Design review of a nanobody against an Oceanospirillum globin

The starting design was a 115-residue nanobody (VHH), modelled against the helical surface of a globin from Oceanospirillum.

Target sequence, possibly one domain of the protein: MTTEAKQDPRPYGTEDASFQAAGGEEGIKKLVDAFYKAMDTLPEAKRIRDMHDADLTVSADKLYRFLCGWLGGPTLFREKYGPIAIPRAHAHLDIGIAERDAWLLCMKEALKDQDYADDFKEYLMAQLFRPAEFCRTRD

Starting nanobody: QVQLVESGGGLVQAGGSLRLSCAASGFTDDLNFSYWYRQAPGKEREWVAAIFSGGRYTEYADSVKGRFTISRDNAKNTVYLQMNSLKPEDTAVYYCYVLNSKSYWGQGTQVTVSA

The predicted pose of the binder on its target:
Amino acid sequence: MTTEAKQDPRPYGTEDASFQAAGGEEGIKKLVDAFYKAMDTLPEAKRIRDMHDADLTVSADKLYRFLCGWLGGPTLFREKYGPIAIPRAHAHLDIGIAERDAWLLCMKEALKDQDYADDFKEYLMAQLFRPAEFCRTRD
Amino acid sequence: QVQLVESGGGLVQAGGSLRLSCAASGFTDDLNFSYWYRQAPGKEREWVAAIFSGGRYTEYADSVKGRFTISRDNAKNTVYLQMNSLKPEDTAVYYCYVLNSKSYWGQGTQVTVSA
Repeated sequence: MTTEAKQDPRPYGTEDASFQAAGGEEGIKKLVDAFYKAMDTLPEAKRIRDMHDADLTVSADKLYRFLCGWLGGPTLFREKYGPIAIPRAHAHLDIGIAERDAWLLCMKEALKDQDYADDFKEYLMAQLFRPAEFCRTRD
Repeated sequence: QVQLVESGGGLVQAGGSLRLSCAASGFTDDLNFSYWYRQAPGKEREWVAAIFSGGRYTEYADSVKGRFTISRDNAKNTVYLQMNSLKPEDTAVYYCYVLNSKSYWGQGTQVTVSA
């Protein structure tokens, strides 16, 4: 049995520790792919899916690049799309509690298939609550 | 079938404390978000606190931070809201809400804080 030395002793949120725990660029790309597959299939996600173009390529690239930098890895979103302004970018959308939670459910579904440590899955879901909540425009 | 049952509400004087409980049953996986919401008469329902399935990560609305504590007992599948230093403005129906495979709401428990 080959086991990579997996121990990064740094706490999540320190330097690039979260980025490495997510499997780097490759792992985050897999997570984002699974996320948008969940958005296409979960009944709860229909409203947020309808807010996206039929072709999800740009949305997936944006989320991928955002997560890389947000987890302490390379700032790929800023390099391609400029400054991150999550609340402003969503200010025109009708996003309530149900839409925020549908987004989180898509991520929870995507995480089921990732080879991530259980404590990282909990950390990631907890940390994603804030950007998801910042997108709400109504109750 | 998933069920959420709140308890612990009641009448209390300002400055007092109450502990709300939300007992959950019927869930089949461990990753969930458990929340407390509240709705005062004539107002929209507002988020109060959140706790994630492992119990180590919590979030609070600014209006309750430092006064309320959310916690969970995984053995009992129960989420708690300890409410200290209660104010009349905290008077509301408090709802347990769980995001698991889909969203689930409890029936609510009344908290009334008298001046």

Numbering runs sequentially along each chain and follows no antibody scheme. All structures and binding effects here were computed, and experiments would be needed to confirm them.

In CDR1, D29 formed a salt bridge with target K108, L31 lay against that lysine, and F33 and Y35 met target M125 and F129 respectively. In CDR2, F52 and Y57 covered the target helix bearing E122, A126 and F129. CDR3 reached target D101, L104, L105 and K108, while framework Y37 met target I97 and R100. Each mutant was compared with the parent sequence, the best design up to that point.

1. Owing to L31->Q in CDR1 and Y57->V in CDR2, the complex was predicted to weaken. Binder L31 had rested on target K108, and binder Y57 on target E122, Y123 and A126. The mutant could not be placed reliably. Both swaps reduced nonpolar surface, but their effects could not be separated.

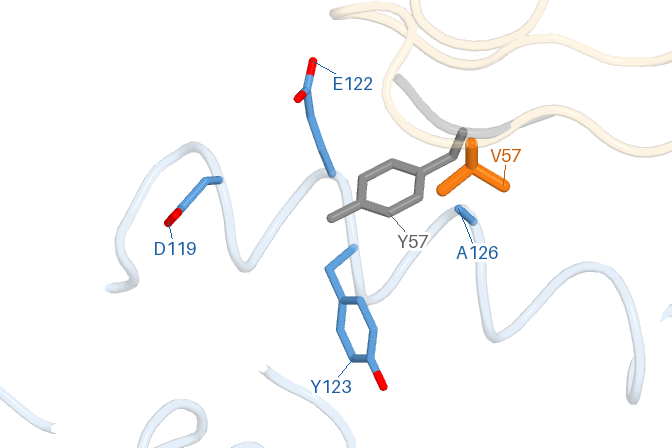
Y57->V laid onto the parent's pose near target E122, Y123 and A126, with the old side chain gray, the new one orange and target residues blue. Only one of the repeated predictions is pictured each time, with dashes for its possible hydrogen bonds; the discussion ignores those that don't recur across predictions.

2. For S53->K in CDR2, the predicted consequence was little difference in binding. Like the serine, the lysine only grazed target E122 and formed no salt bridge. Elsewhere, binder D62 paired with target R130 and binder W47 reached target E133, while binder N100 lost its backbone hydrogen bond to target K108. The parent sequence was kept.

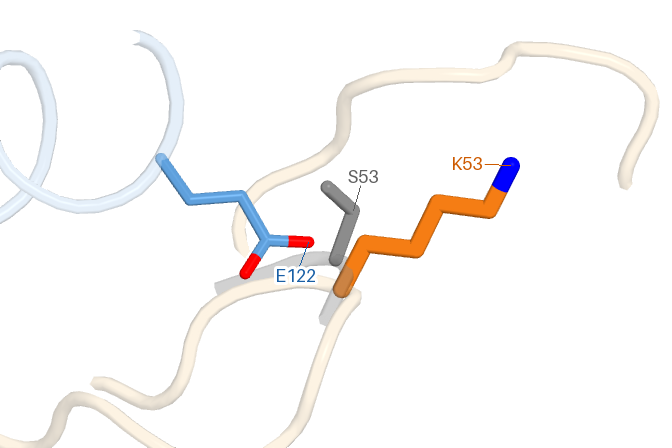
S53->K beside target E122.

3. After L99->Q in CDR3, predicted affinity worsened. The leucine had nestled against target D101, L104 and L105, and the mutant had no dependable pose. A polar amide was probably a poor partner for the two target leucines.

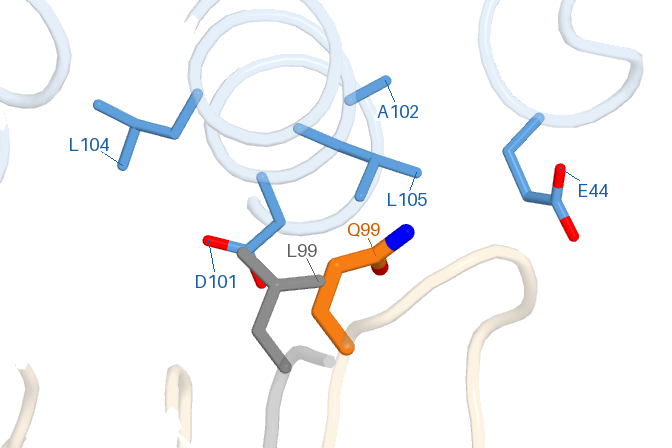
L99->Q with target D101, L104 and L105.

4. The sequence containing Y57->R in CDR2 was predicted to bind more loosely. The tyrosine had spanned target E122, Y123 and A126, whereas the mutant's placement was uncertain. Arginine might have paired with the glutamate, but a flexible charged chain apparently could not replace the broad ring.

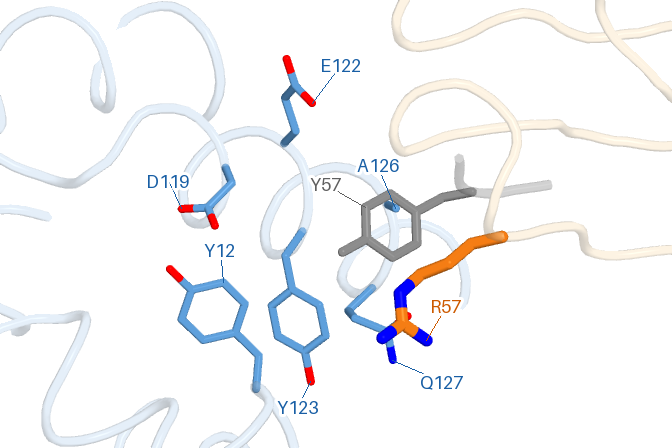
Y57->R near target D119, E122, Y123 and A126.

5. With L99->Y in CDR3, the modelled complex seemed more loosely bound. No trustworthy pose emerged to show what replaced the leucine's contacts with target D101, L104 and L105. Taken with the glutamine result, this suggested a site suited to a compact, nonpolar side chain.

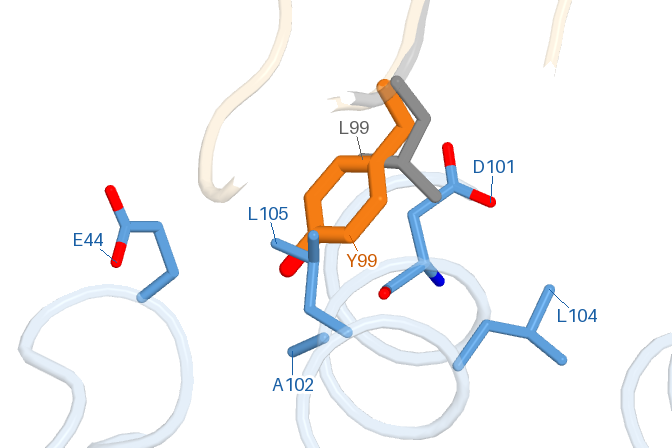
L99->Y laid onto the parent's pose at target D101, L104 and L105.

6. The L31->R swap in CDR1 was predicted to hurt binding. The leucine had lain along target K108 and hydrogen-bonded to it through the backbone, and the mutant's position was unresolved. A positive charge near target K108 and K112 was plausibly repelled.

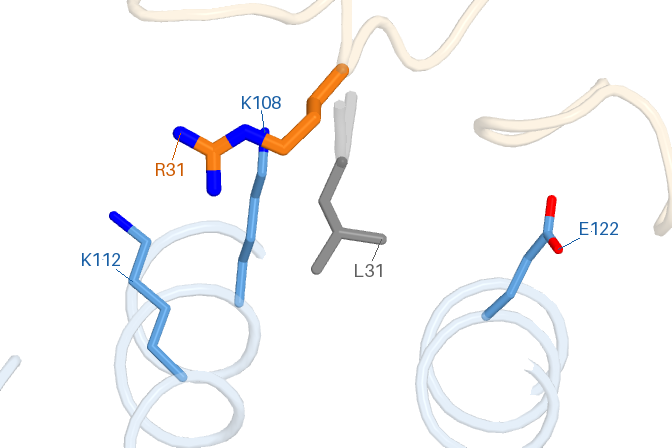
L31->R near target K108, K112 and E122.

7. Following L31->Y in CDR1, the complex was predicted to hold about as before. Tyrosine preserved both the backbone hydrogen bond and the packing against target K108. The position therefore seemed to accept a larger uncharged side chain able to lie along the lysine's hydrocarbon stem. The parent sequence stayed unchanged.

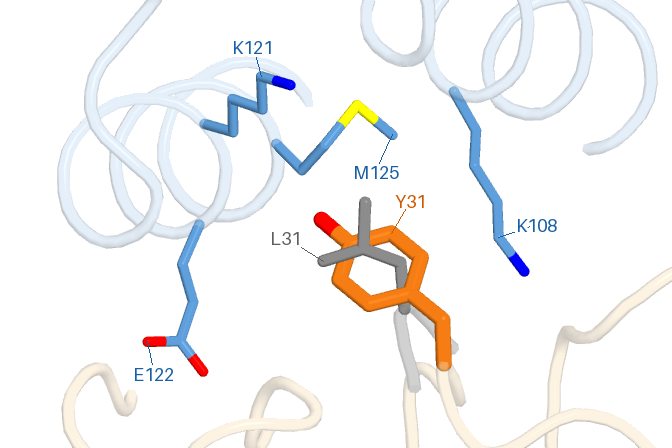
L31->Y with target K108, K121, E122 and M125.

8. For Y57->E in CDR2, the computed consequence was a loss of affinity. The ring that had covered target E122, Y123 and A126 was gone, and the mutant could not be positioned with confidence. Repulsion from target E122 may have contributed, but since arginine also fared worse, losing the ring was the simpler explanation.

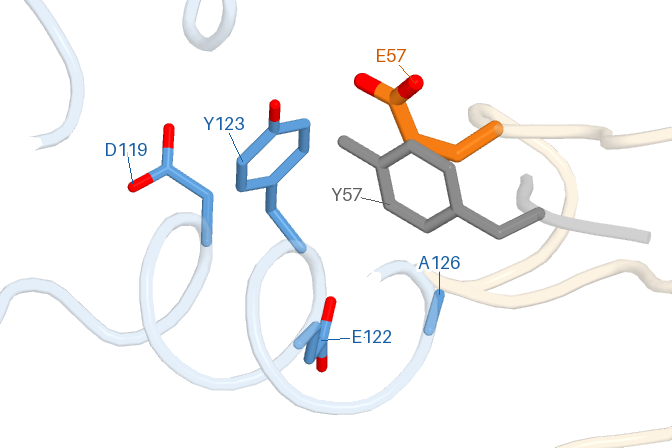
Y57->E near target D119, E122, Y123 and A126.

9. After K102->R in CDR3, predicted affinity improved. Both lysine and arginine only brushed target E44 and L105, so the contacts did not explain the gain. This mutant became the parent sequence.

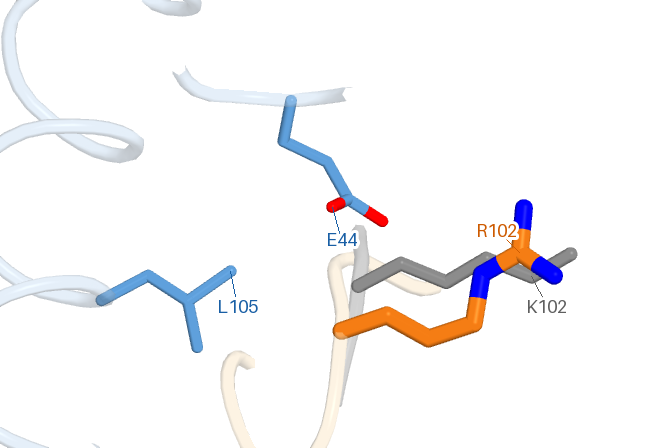
K102->R beside target E44 and L105.

10. The sequence containing F33->G in CDR1 was predicted to bind more loosely. The phenylalanine had leaned on target M125, and the mutant had no reliable placement. Glycine removed that nonpolar contact and may also have made the loop too flexible.

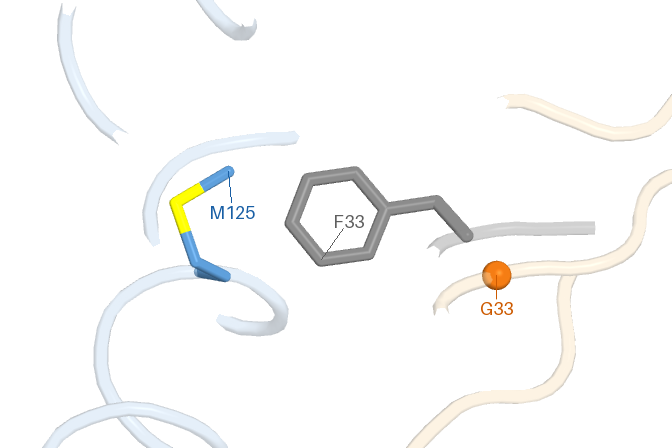
F33->G beside target M125.

11. With N100->D in CDR3, the modelled complex seemed more tightly bound. The backbone hydrogen bond to target K108 persisted, and the new negative charge may have suited that lysine, although no salt bridge appeared. Binder F33, W47 and F52 gained contact with target K108, R130 and E122 respectively, while binder S53 stopped resting against target E122. The swap was carried forward.

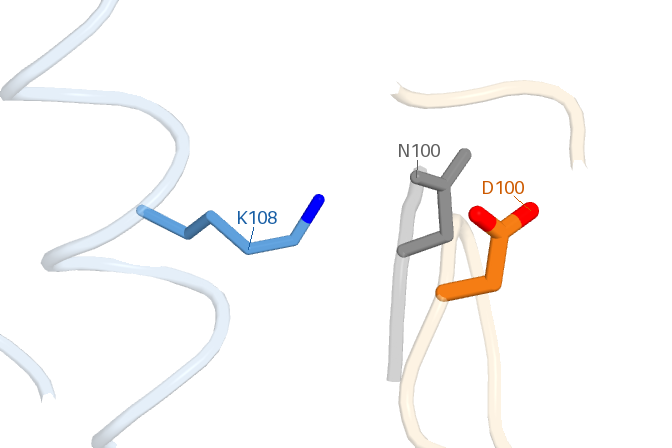
N100->D beside target K108.

12. Together, F33->I in CDR1, G54->S in CDR2 and Y97->K in CDR3 were predicted to help binding. Serine kept the glycine's backbone hydrogen bond to target E122 and added one from its side chain. Lysine replaced the tyrosine's hydrogen bond and packing at target D101 with a salt bridge. Isoleucine only skimmed target M125, whereas phenylalanine had pressed against both it and target K108. Among other shifts, binder L31 reached target K121 and binder L99 lost contact with target D101. No single swap could be credited, and all three entered the parent sequence.

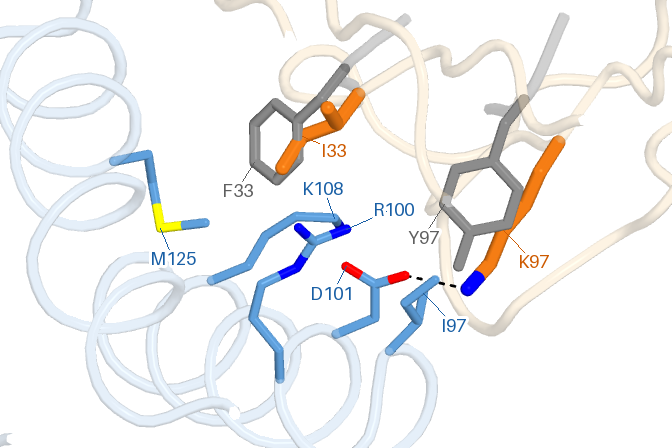
Y97->K and F33->I with target I97, R100, D101, K108 and M125.

13. Owing to R56->K in CDR2 and S103->R in CDR3, the complex was predicted to strengthen. Binder position 56 made no lasting contact before or after. Arginine at 103 hydrogen-bonded to the backbone of target E44, which the short serine had not reached. That was a plausible source of the gain, though it was not isolated. Binder L99 regained target D101, while binder K97 lost its salt bridge there and binder L31 lost its backbone bond to target K108. Both swaps were kept.

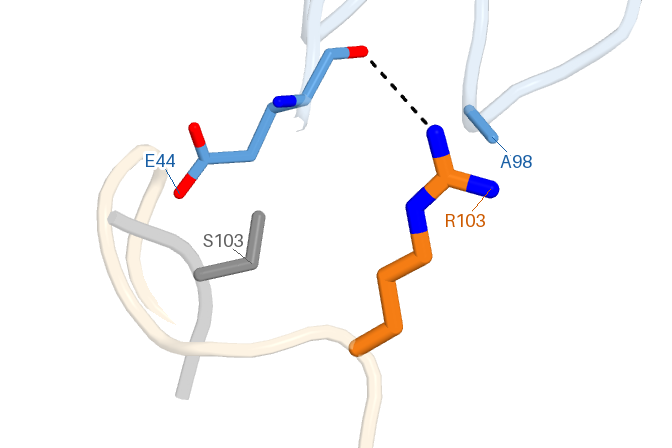
S103->R near target E44 and A98, with the earlier binder laid onto the new pose.

14. For S53->R, S54->D and E59->S, all in CDR2, the predicted consequence was a large loss of affinity. Both original serines had hydrogen-bonded to target E122, and binder E59 had lain against target F129 and formed a salt bridge with target R130. The mutant yielded no credible pose. Removing that salt bridge and setting an acid beside target E122 were both likely costs, but neither was tested alone. The parent sequence was retained.

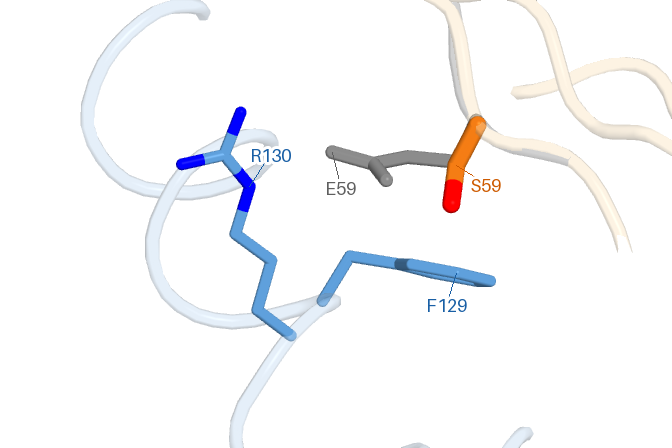
E59->S laid onto the parent's pose at target F129 and R130.

15. After S54->E in CDR2, predicted affinity worsened sharply. The backbone hydrogen bond to target E122 survived, but the serine's side-chain bond gave way to one glutamate pressed against another. Binder Y37 also lost its hydrogen bond to target D101, and binder W47 its contact with target E133. Since glycine had been tolerated here, charge repulsion or bulk probably mattered more than the missing hydroxyl. The swap was discarded.

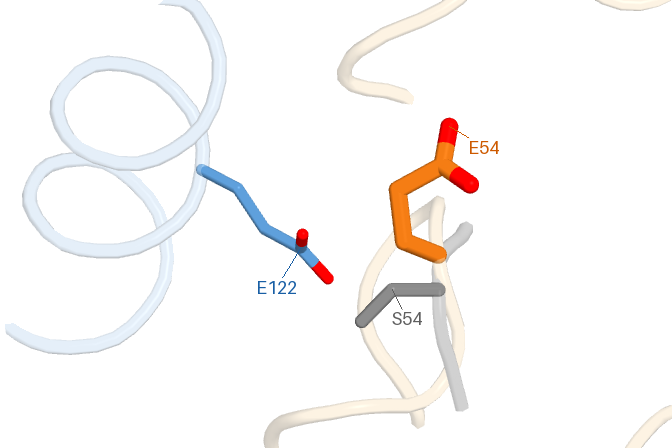
S54->E beside target E122.

The best design overall was mutant 13, which carried F33->I, G54->S, R56->K, Y97->K, N100->D, K102->R and S103->R. It was predicted to bind far better than the starting design, with a confidently modelled interface.

Final nanobody: QVQLVESGGGLVQAGGSLRLSCAASGFTDDLNISYWYRQAPGKEREWVAAIFSSGKYTEYADSVKGRFTISRDNAKNTVYLQMNSLKPEDTAVYYCKVLDSRRYWGQGTQVTVSA

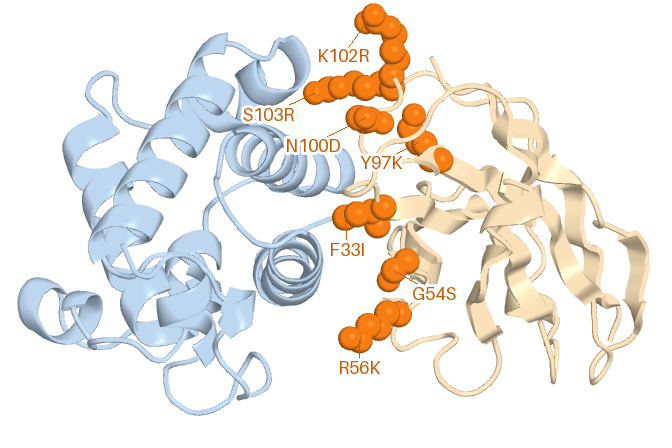
The final complex, with the target pale blue, the binder pale orange and the side chains that differ from the start shown as orange spheres.

On this target, the predictions favored a nonpolar centre edged with well-matched polar groups. The clearest preferences were tyrosine at binder 57, over target E122, Y123 and A126, and leucine at binder 99, against target L104 and L105. Binder 31 accepted leucine or tyrosine along target K108, and designs with phenylalanine or isoleucine at binder 33 fared well. Binder Y35, W47 and F52 surrounded target F129, and binder Y37 hydrogen-bonded to target R100 and D101, though none of these four was varied.

At the edges, the favored design had acids at binder 29 and 100 near target K108, and at binder 59 opposite target R130. It set a small, neutral hydrogen-bond donor at binder 54 against target E122, and arginines at binder 102 and 103 near target E44. The predictions argued against an acid at binder 54, arginine at 31, glycine at 33, either charge at 57, and a polar or bulkier replacement at 99.